Researcher: The target is the Antitoxin Xre/MbcA/ParS-like toxin-binding domain-containing protein from Pseudomonadota.

Target sequence: MNTTSAVELQTLATLPFESARTEAGDLLGGAKLLKRMPSSRAEVHAAIVHGIPYSALFFLTDRITILSEVDVANVIGISARTLRRQKDEPKKSMPTDLASKTWLFAETLAKAAEVFGGKAEAERWMSEHAMGLDGARPIDLLRTLQGAELVNEFLGRLEYGVYN

Starting minibinder: SEEEEEDIEELMALRKLLRIIVRFDFKLQRFMRENGLEGNPFLRRLLRAFKEMYREVNRRYMRVLRRYRRRQ

A model of the two together, with the target as the first chain:
Amino acid sequence: MNTTSAVELQTLATLPFESARTEAGDLLGGAKLLKRMPSSRAEVHAAIVHGIPYSALFFLTDRITILSEVDVANVIGISARTLRRQKDEPKKSMPTDLASKTWLFAETLAKAAEVFGGKAEAERWMSEHAMGLDGARPIDLLRTLQGAELVNEFLGRLEYGVYN
Amino acid sequence: SEEEEEDIEELMALRKLLRIIVRFDFKLQRFMRENGLEGNPFLRRLLRAFKEMYREVNRRYMRVLRRYRRRQ
Repeated sequence: MNTTSAVELQTLATLPFESARTEAGDLLGGAKLLKRMPSSRAEVHAAIVHGIPYSALFFLTDRITILSEVDVANVIGISARTLRRQKDEPKKSMPTDLASKTWLFAETLAKAAEVFGGKAEAERWMSEHAMGLDGARPIDLLRTLQGAELVNEFLGRLEYGVYN
Repeated sequence: SEEEEEDIEELMALRKLLRIIVRFDFKLQRFMRENGLEGNPFLRRLLRAFKEMYREVNRRYMRVLRRYRRRQ
């Protein structure tokens, strides 16, 4: 067995979240806003518990161009009114539930962007009725943990194939 | 082992194929909307065919994946 095959086997076992994790951090403002880019599930957990600032959330939401503000607010679990109000305190840490949902949304968006060829295409896909998800809109599924699992399992099956 | 390597190669190929099917379906649906063709019977049959193709390839993917996992 050559070295390339061994690396491919290891990568297949671990791949579903590694690339999206880095890109999710970039969608949230990168190291400048997060102080350190998480590279593992344990590091994401630690970052959320330590406190992710609202400025990271605003960096993400200010760059949403196709998904509706209401749909995004429903997924991350904050009203559009509350989101606008928090802009007065950008350095304040998000509650852990909000940070968790924000991170999961960013990861999902990053995965879809890789699959569909960009963030704008990913947003369009999320707003439309999707093959492989029983015709559901991915953005609607993301409102629950169980739905988010369905979307991410689906995208995870499509993501592997660009590694090299 | 040789069997594990063959499973990984097939899994990688099937993921690429699933991606092609899904991306084409997404683009076809958008093409139909942009051209006012959502009701076109031929294009609707094509969408159903892509849905079935996805299901067949996904079933094979899941079967190979389960076999690979049993060997671990």

Modeller: All structures and binding outcomes here are computed predictions, untested by experiment.

Researcher: What do M12F, N58Y and Y61F do to the binder?

Modeller: Together they are predicted to be very harmful. Originally, Met12 on helix 1 grazes the target's Tyr160, while on helix 2 Asn58 hydrogen-bonds to the target's Arg157 and Tyr61 rests against it. The mutant has no reliable placement, and the mutations' effects cannot be separated.

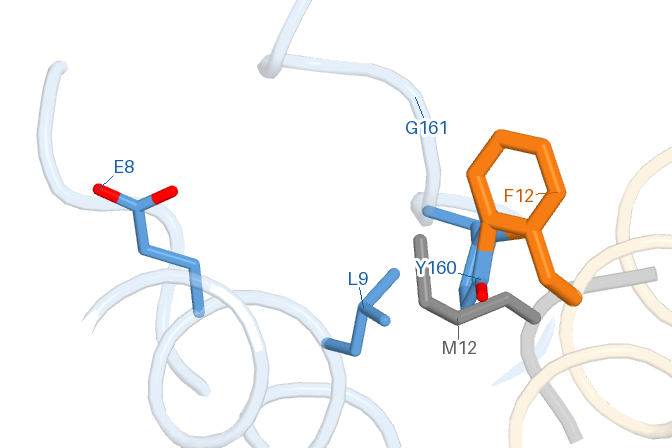
M12F near target Leu9 and Tyr160, with the old side chain gray, the new one orange and target residues blue. Here and below, any dashes link polar atoms that lie close in one sampled model; the text follows the consensus of the predictions, so the two can differ.

Researcher: How about R15I, I21W and D25M on helix 1?

Modeller: This mutant is predicted to bind far more weakly. Arg15 lies against the target's Arg157 and Tyr160, and Ile21 and Asp25 against its Met131. Although the replacements are all hydrophobic, no convincing complex emerges.

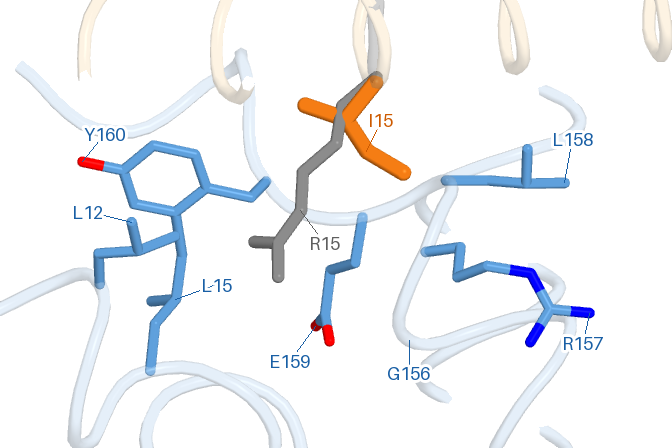
R15I, overlaid on the earlier pose, near target Gly156, Arg157 and Tyr160.

Researcher: And R30V alone?

Modeller: It is predicted to be harmless, but brings no gain and is not kept. Arg30 on helix 1 forms a salt bridge with the target's Glu121 but sits near its positive Arg124. Valine simply touches Arg124, so losing both attraction and repulsion may even out.

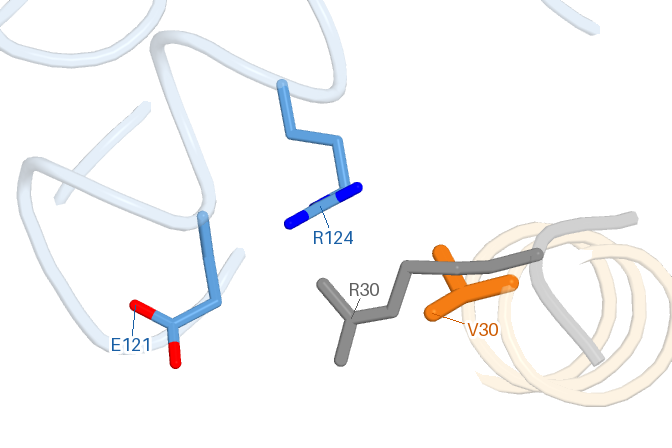
R30V beside target Glu121 and Arg124.

Researcher: What happens with F26W, Q29K and K51Q?

Modeller: The mutant is predicted to bind more tightly and becomes the working design. On helix 1, Trp26 keeps phenylalanine's contacts with the target's Phe116, Arg124 and Trp125, reaches its Glu128, and hydrogen-bonds to its Glu121. Binder positions 29 and 51 only skim the target before and after. The larger ring and its NH are a plausible cause, though no mutant isolates them.

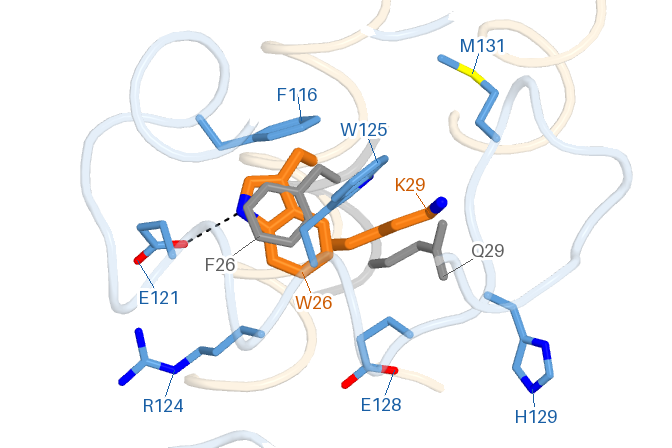
F26W and Q29K with target Phe116, Glu121, Trp125 and His129.

Researcher: What about I21S, F50K and Y54E?

Modeller: Binding is predicted to be much weaker, with no dependable pose. Tyr54 on helix 2 covers the target's Met131, Gly132 and Phe154, while Ile21 and Phe50 brush that methionine. Polar and charged replacements may suit this greasy patch poorly.

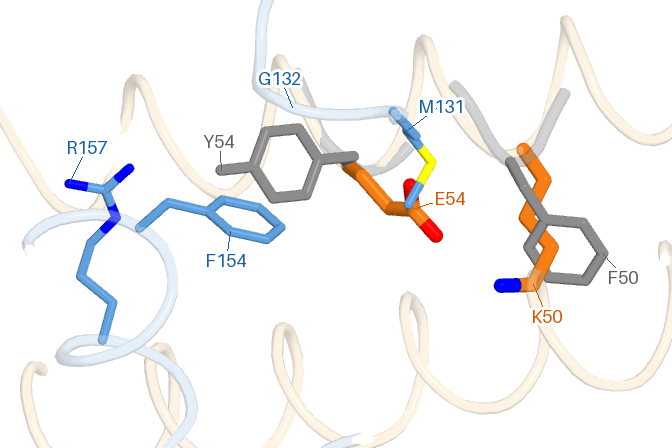
Y54E and F50K, overlaid on the earlier pose, near target Met131, Gly132 and Phe154.

Researcher: How does R15L fare by itself?

Modeller: It is predicted to be very harmful. In the working design, Arg15 hydrogen-bonds to the target's backbone at Leu12, Ala13, Gly156 and Arg157. Leucine touches the target's Arg157 and Tyr160, but its side chain cannot donate hydrogen bonds, which probably explains the drop. The binder's Arg19 also loses its salt bridge to the target's Glu114.

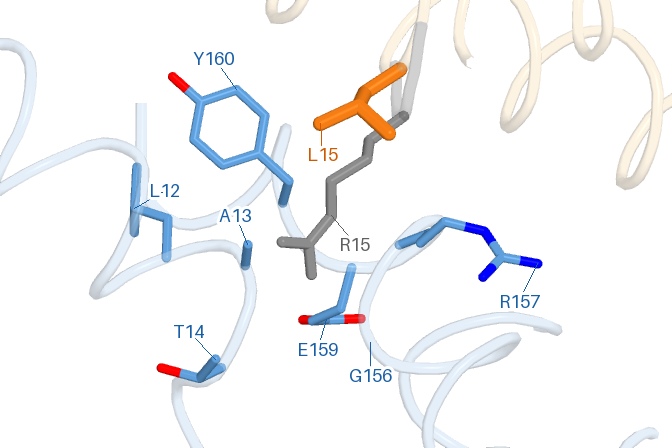
R15L among target Leu12, Ala13, Gly156, Arg157 and Tyr160.

Researcher: Suppose we combine R23K, N58T and Y68A?

Modeller: That mutant is predicted to bind far more weakly. Beforehand, Arg23 on helix 1 hydrogen-bonds to the target's Val115 backbone, Tyr68 on helix 2 bonds to its Gln10, and Asn58 just reaches its Arg157. Losing those bonds could matter, but the new arrangement is too uncertain to tell.

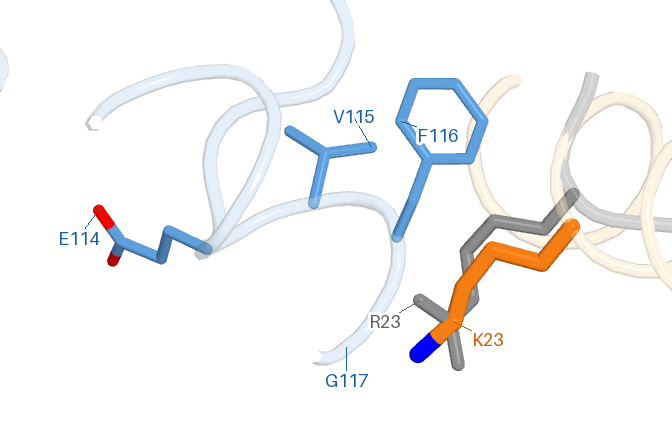
R23K near target Glu114, Val115 and Phe116.

Researcher: And R15N, Y54N and M62D?

Modeller: These are predicted to be very harmful, leaving no trustworthy pose. Asparagine is probably too short to replace Arg15's backbone bonds or Tyr54's broad ring. Met62 on helix 2 had leaned on the target's Arg157, and aspartate's own effect there is unknown.

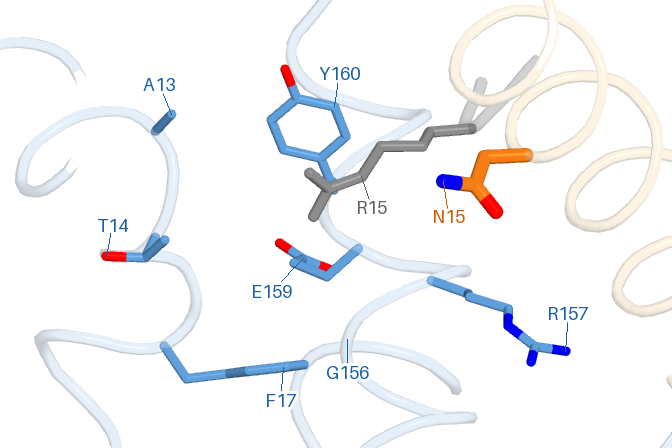
R15N near target Ala13, Phe17, Gly156 and Arg157.

Researcher: What comes of R15Y, R30V and R60A?

Modeller: Much weaker binding is predicted, and the binder cannot be placed reliably. Arg60 on helix 2 has no lasting target contact, and R30V is tolerated in the starting design, so suspicion falls on the loss of Arg15's hydrogen bonds.

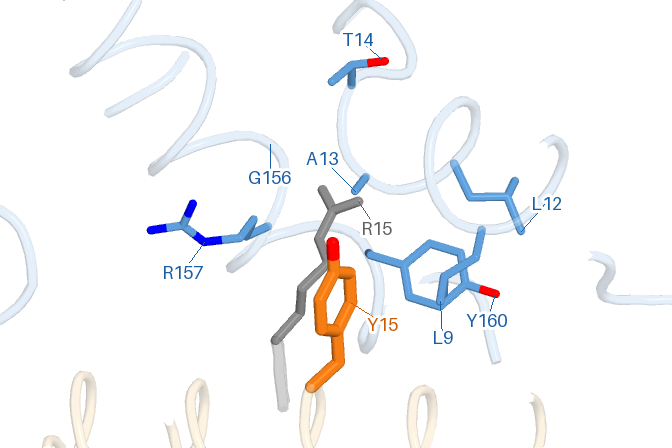
R15Y near target Leu12, Ala13, Gly156 and Arg157.

Researcher: What does Y61K do alone?

Modeller: It is predicted to be very harmful. Tyr61 lies against the target's Arg157, whereas lysine finds no stable partner. The binder shifts, losing the links from Arg15 to the target's Gly156 and from Arg19 to its Glu114. An aromatic ring likely suits the target's arginine better than another positive charge does.

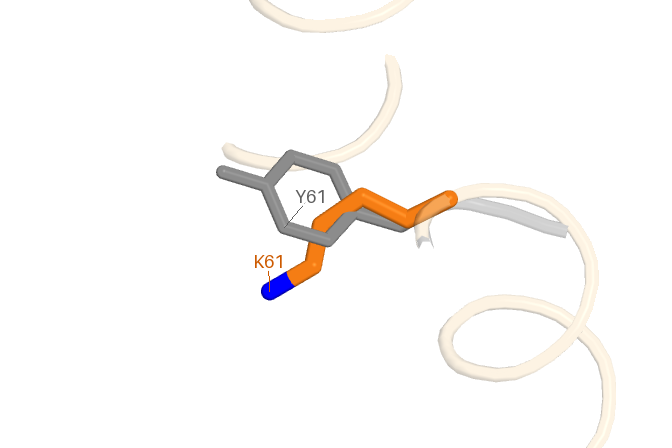
Y61K, with the old binder overlaid on the new pose and no target residue close enough to draw.

Researcher: And Y61K together with M12E and R23Y?

Modeller: This too is predicted to bind far more weakly, with no credible complex. It replaces Met12, which touches the target's Leu12, and Arg23, which bonds to its Val115 backbone. Y61K could account for the result alone, so we learn little about the others.

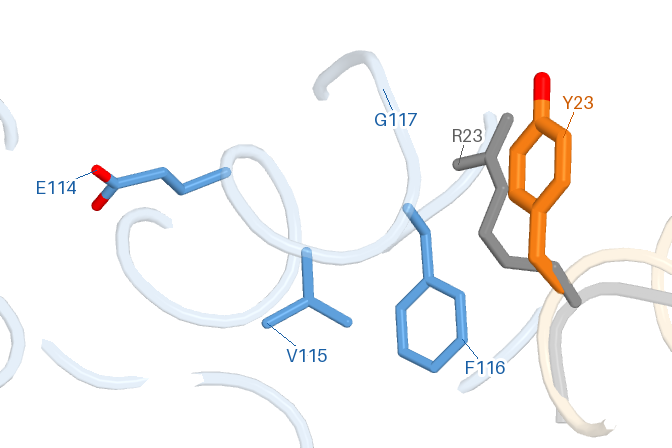
R23Y beside target Glu114, Val115 and Gly117.

Researcher: How do L11A, Q51L and Y54M turn out?

Modeller: They are predicted to be very harmful, and the pose is unresolved. Leu11 only grazes the target's Ala13, and Gln51 its Met131. Tyr54 has more to lose, so flexible methionine may be a poor substitute for its ring.

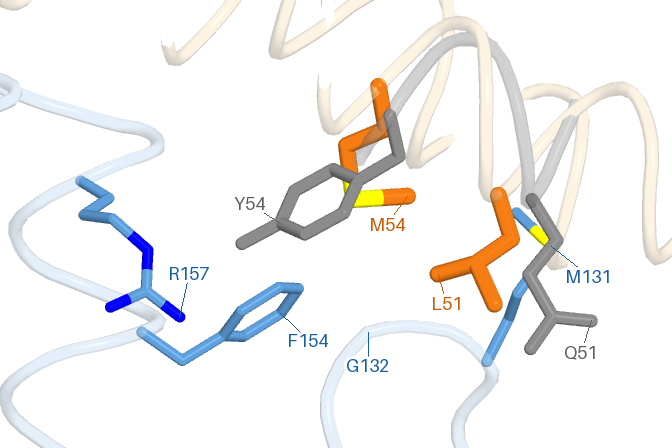
Y54M and Q51L near target Met131, Gly132 and Phe154.

Researcher: What about Y61H?

Modeller: The mutant is predicted to bind more weakly. Histidine still meets the target's Arg157, but hydrogen bonds from Arg15 to the target's Gly156 and from Tyr68 to its Gln10 disappear. A smaller ring may partly replace tyrosine, which fits a milder setback than with lysine.

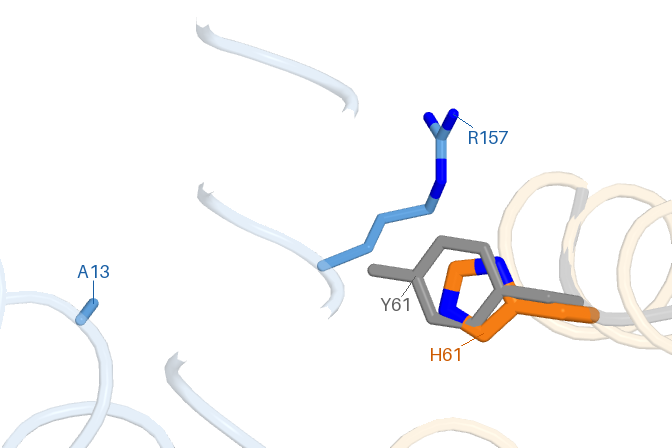
Y61H with target Ala13 and Arg157.

Researcher: And D25E?

Modeller: It is predicted to be helpful and joins the working design. Both acids lie against the target's Met131, and the binder's Lys29 gains a hydrogen bond to the target's His129 backbone. The longer glutamate may help position that lysine, one helical turn away, although Met12 and Arg19 lose some packing on the target.

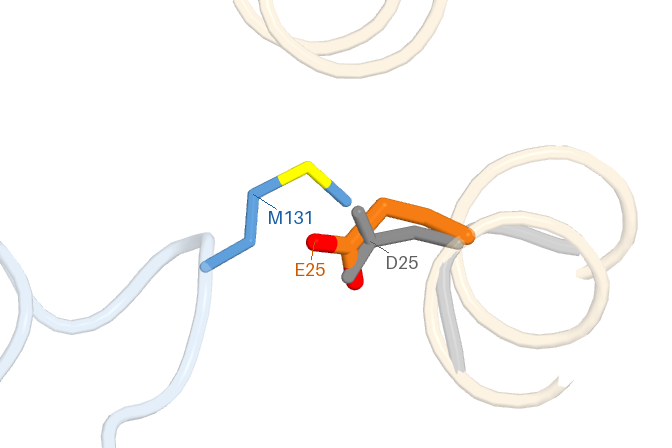
D25E beside target Met131.

Researcher: What follows from L11Y, E25Q and F50Y?

Modeller: Predicted binding is far weaker, with no settled pose. Beforehand, Leu11 has no persistent target contact, Glu25 rests on the target's Met131, and Phe50 scarcely reaches it. These contacts do not explain so large a loss.

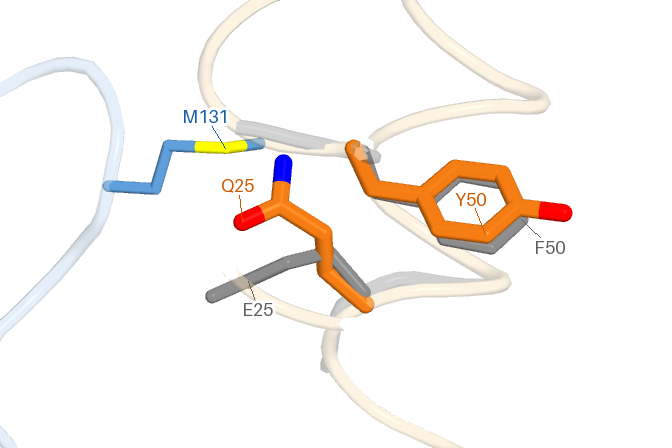
E25Q and F50Y, overlaid on the earlier pose, near target Met131.

Researcher: How about M12R, R33D and M62E?

Modeller: This mutant is predicted to bind more tightly, so all three mutations are kept. The pose shifts, and Glu62 forms a salt bridge with the target's Arg157, which methionine only brushed. Binder position 12 trades packing against the target's Leu9 for a light touch on its Leu12, and position 33 gives up a salt bridge to its Glu128. The new charge pair may outweigh those losses, but its contribution is not isolated.

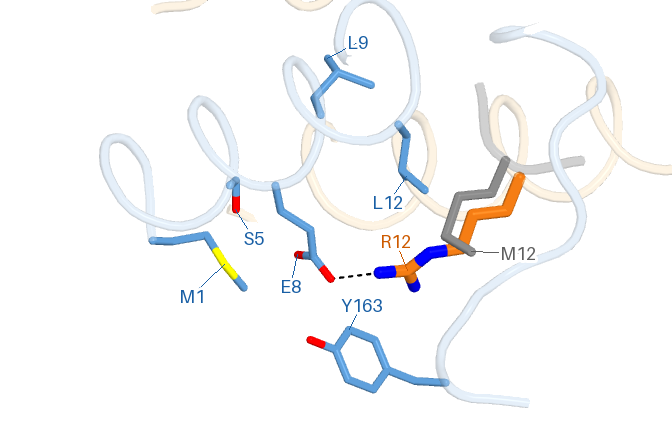
M12R near target Glu8, Leu9 and Leu12.

Researcher: Which design is best overall?

Modeller: The one carrying M12R, D25E, F26W, Q29K, R33D, K51Q and M62E. It is predicted to bind far more tightly than the start, with a confidently modelled interface.

Its sequence: SEEEEEDIEELRALRKLLRIIVRFEWKLKRFMDENGLEGNPFLRRLLRAFQEMYREVNRRYERVLRRYRRRQ

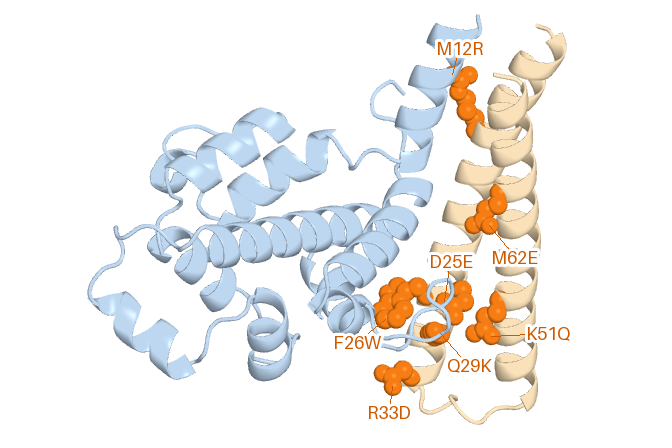
The final complex, with the target pale blue, the binder pale orange and side chains that differ from the start as orange spheres.

Researcher: So what does this target want from a binder?

Modeller: On helix 1, the predictions favor arginine at 15 for hydrogen bonding to the target's backbone. The binder's Arg19 and Arg23 also bond to target backbone, and Arg19 pairs with the target's Glu114. Hydrophobic Val22 sits among the target's Phe116, Met131, Phe154 and Leu158. Glutamate is preferred to aspartate at 25, and tryptophan at 26 appears to offer both broad packing and a bond to the target's Glu121.

On helix 2, they favor tyrosine at 54 over the target's Met131 and Phe154, and surrounding its Arg157 with aromatic Tyr61, polar Asn58 and acidic Glu62. The clearest things to avoid are leucine at 15 and lysine or histidine at 61. Replacing Tyr54 also looks risky, though that evidence comes only from combined mutations.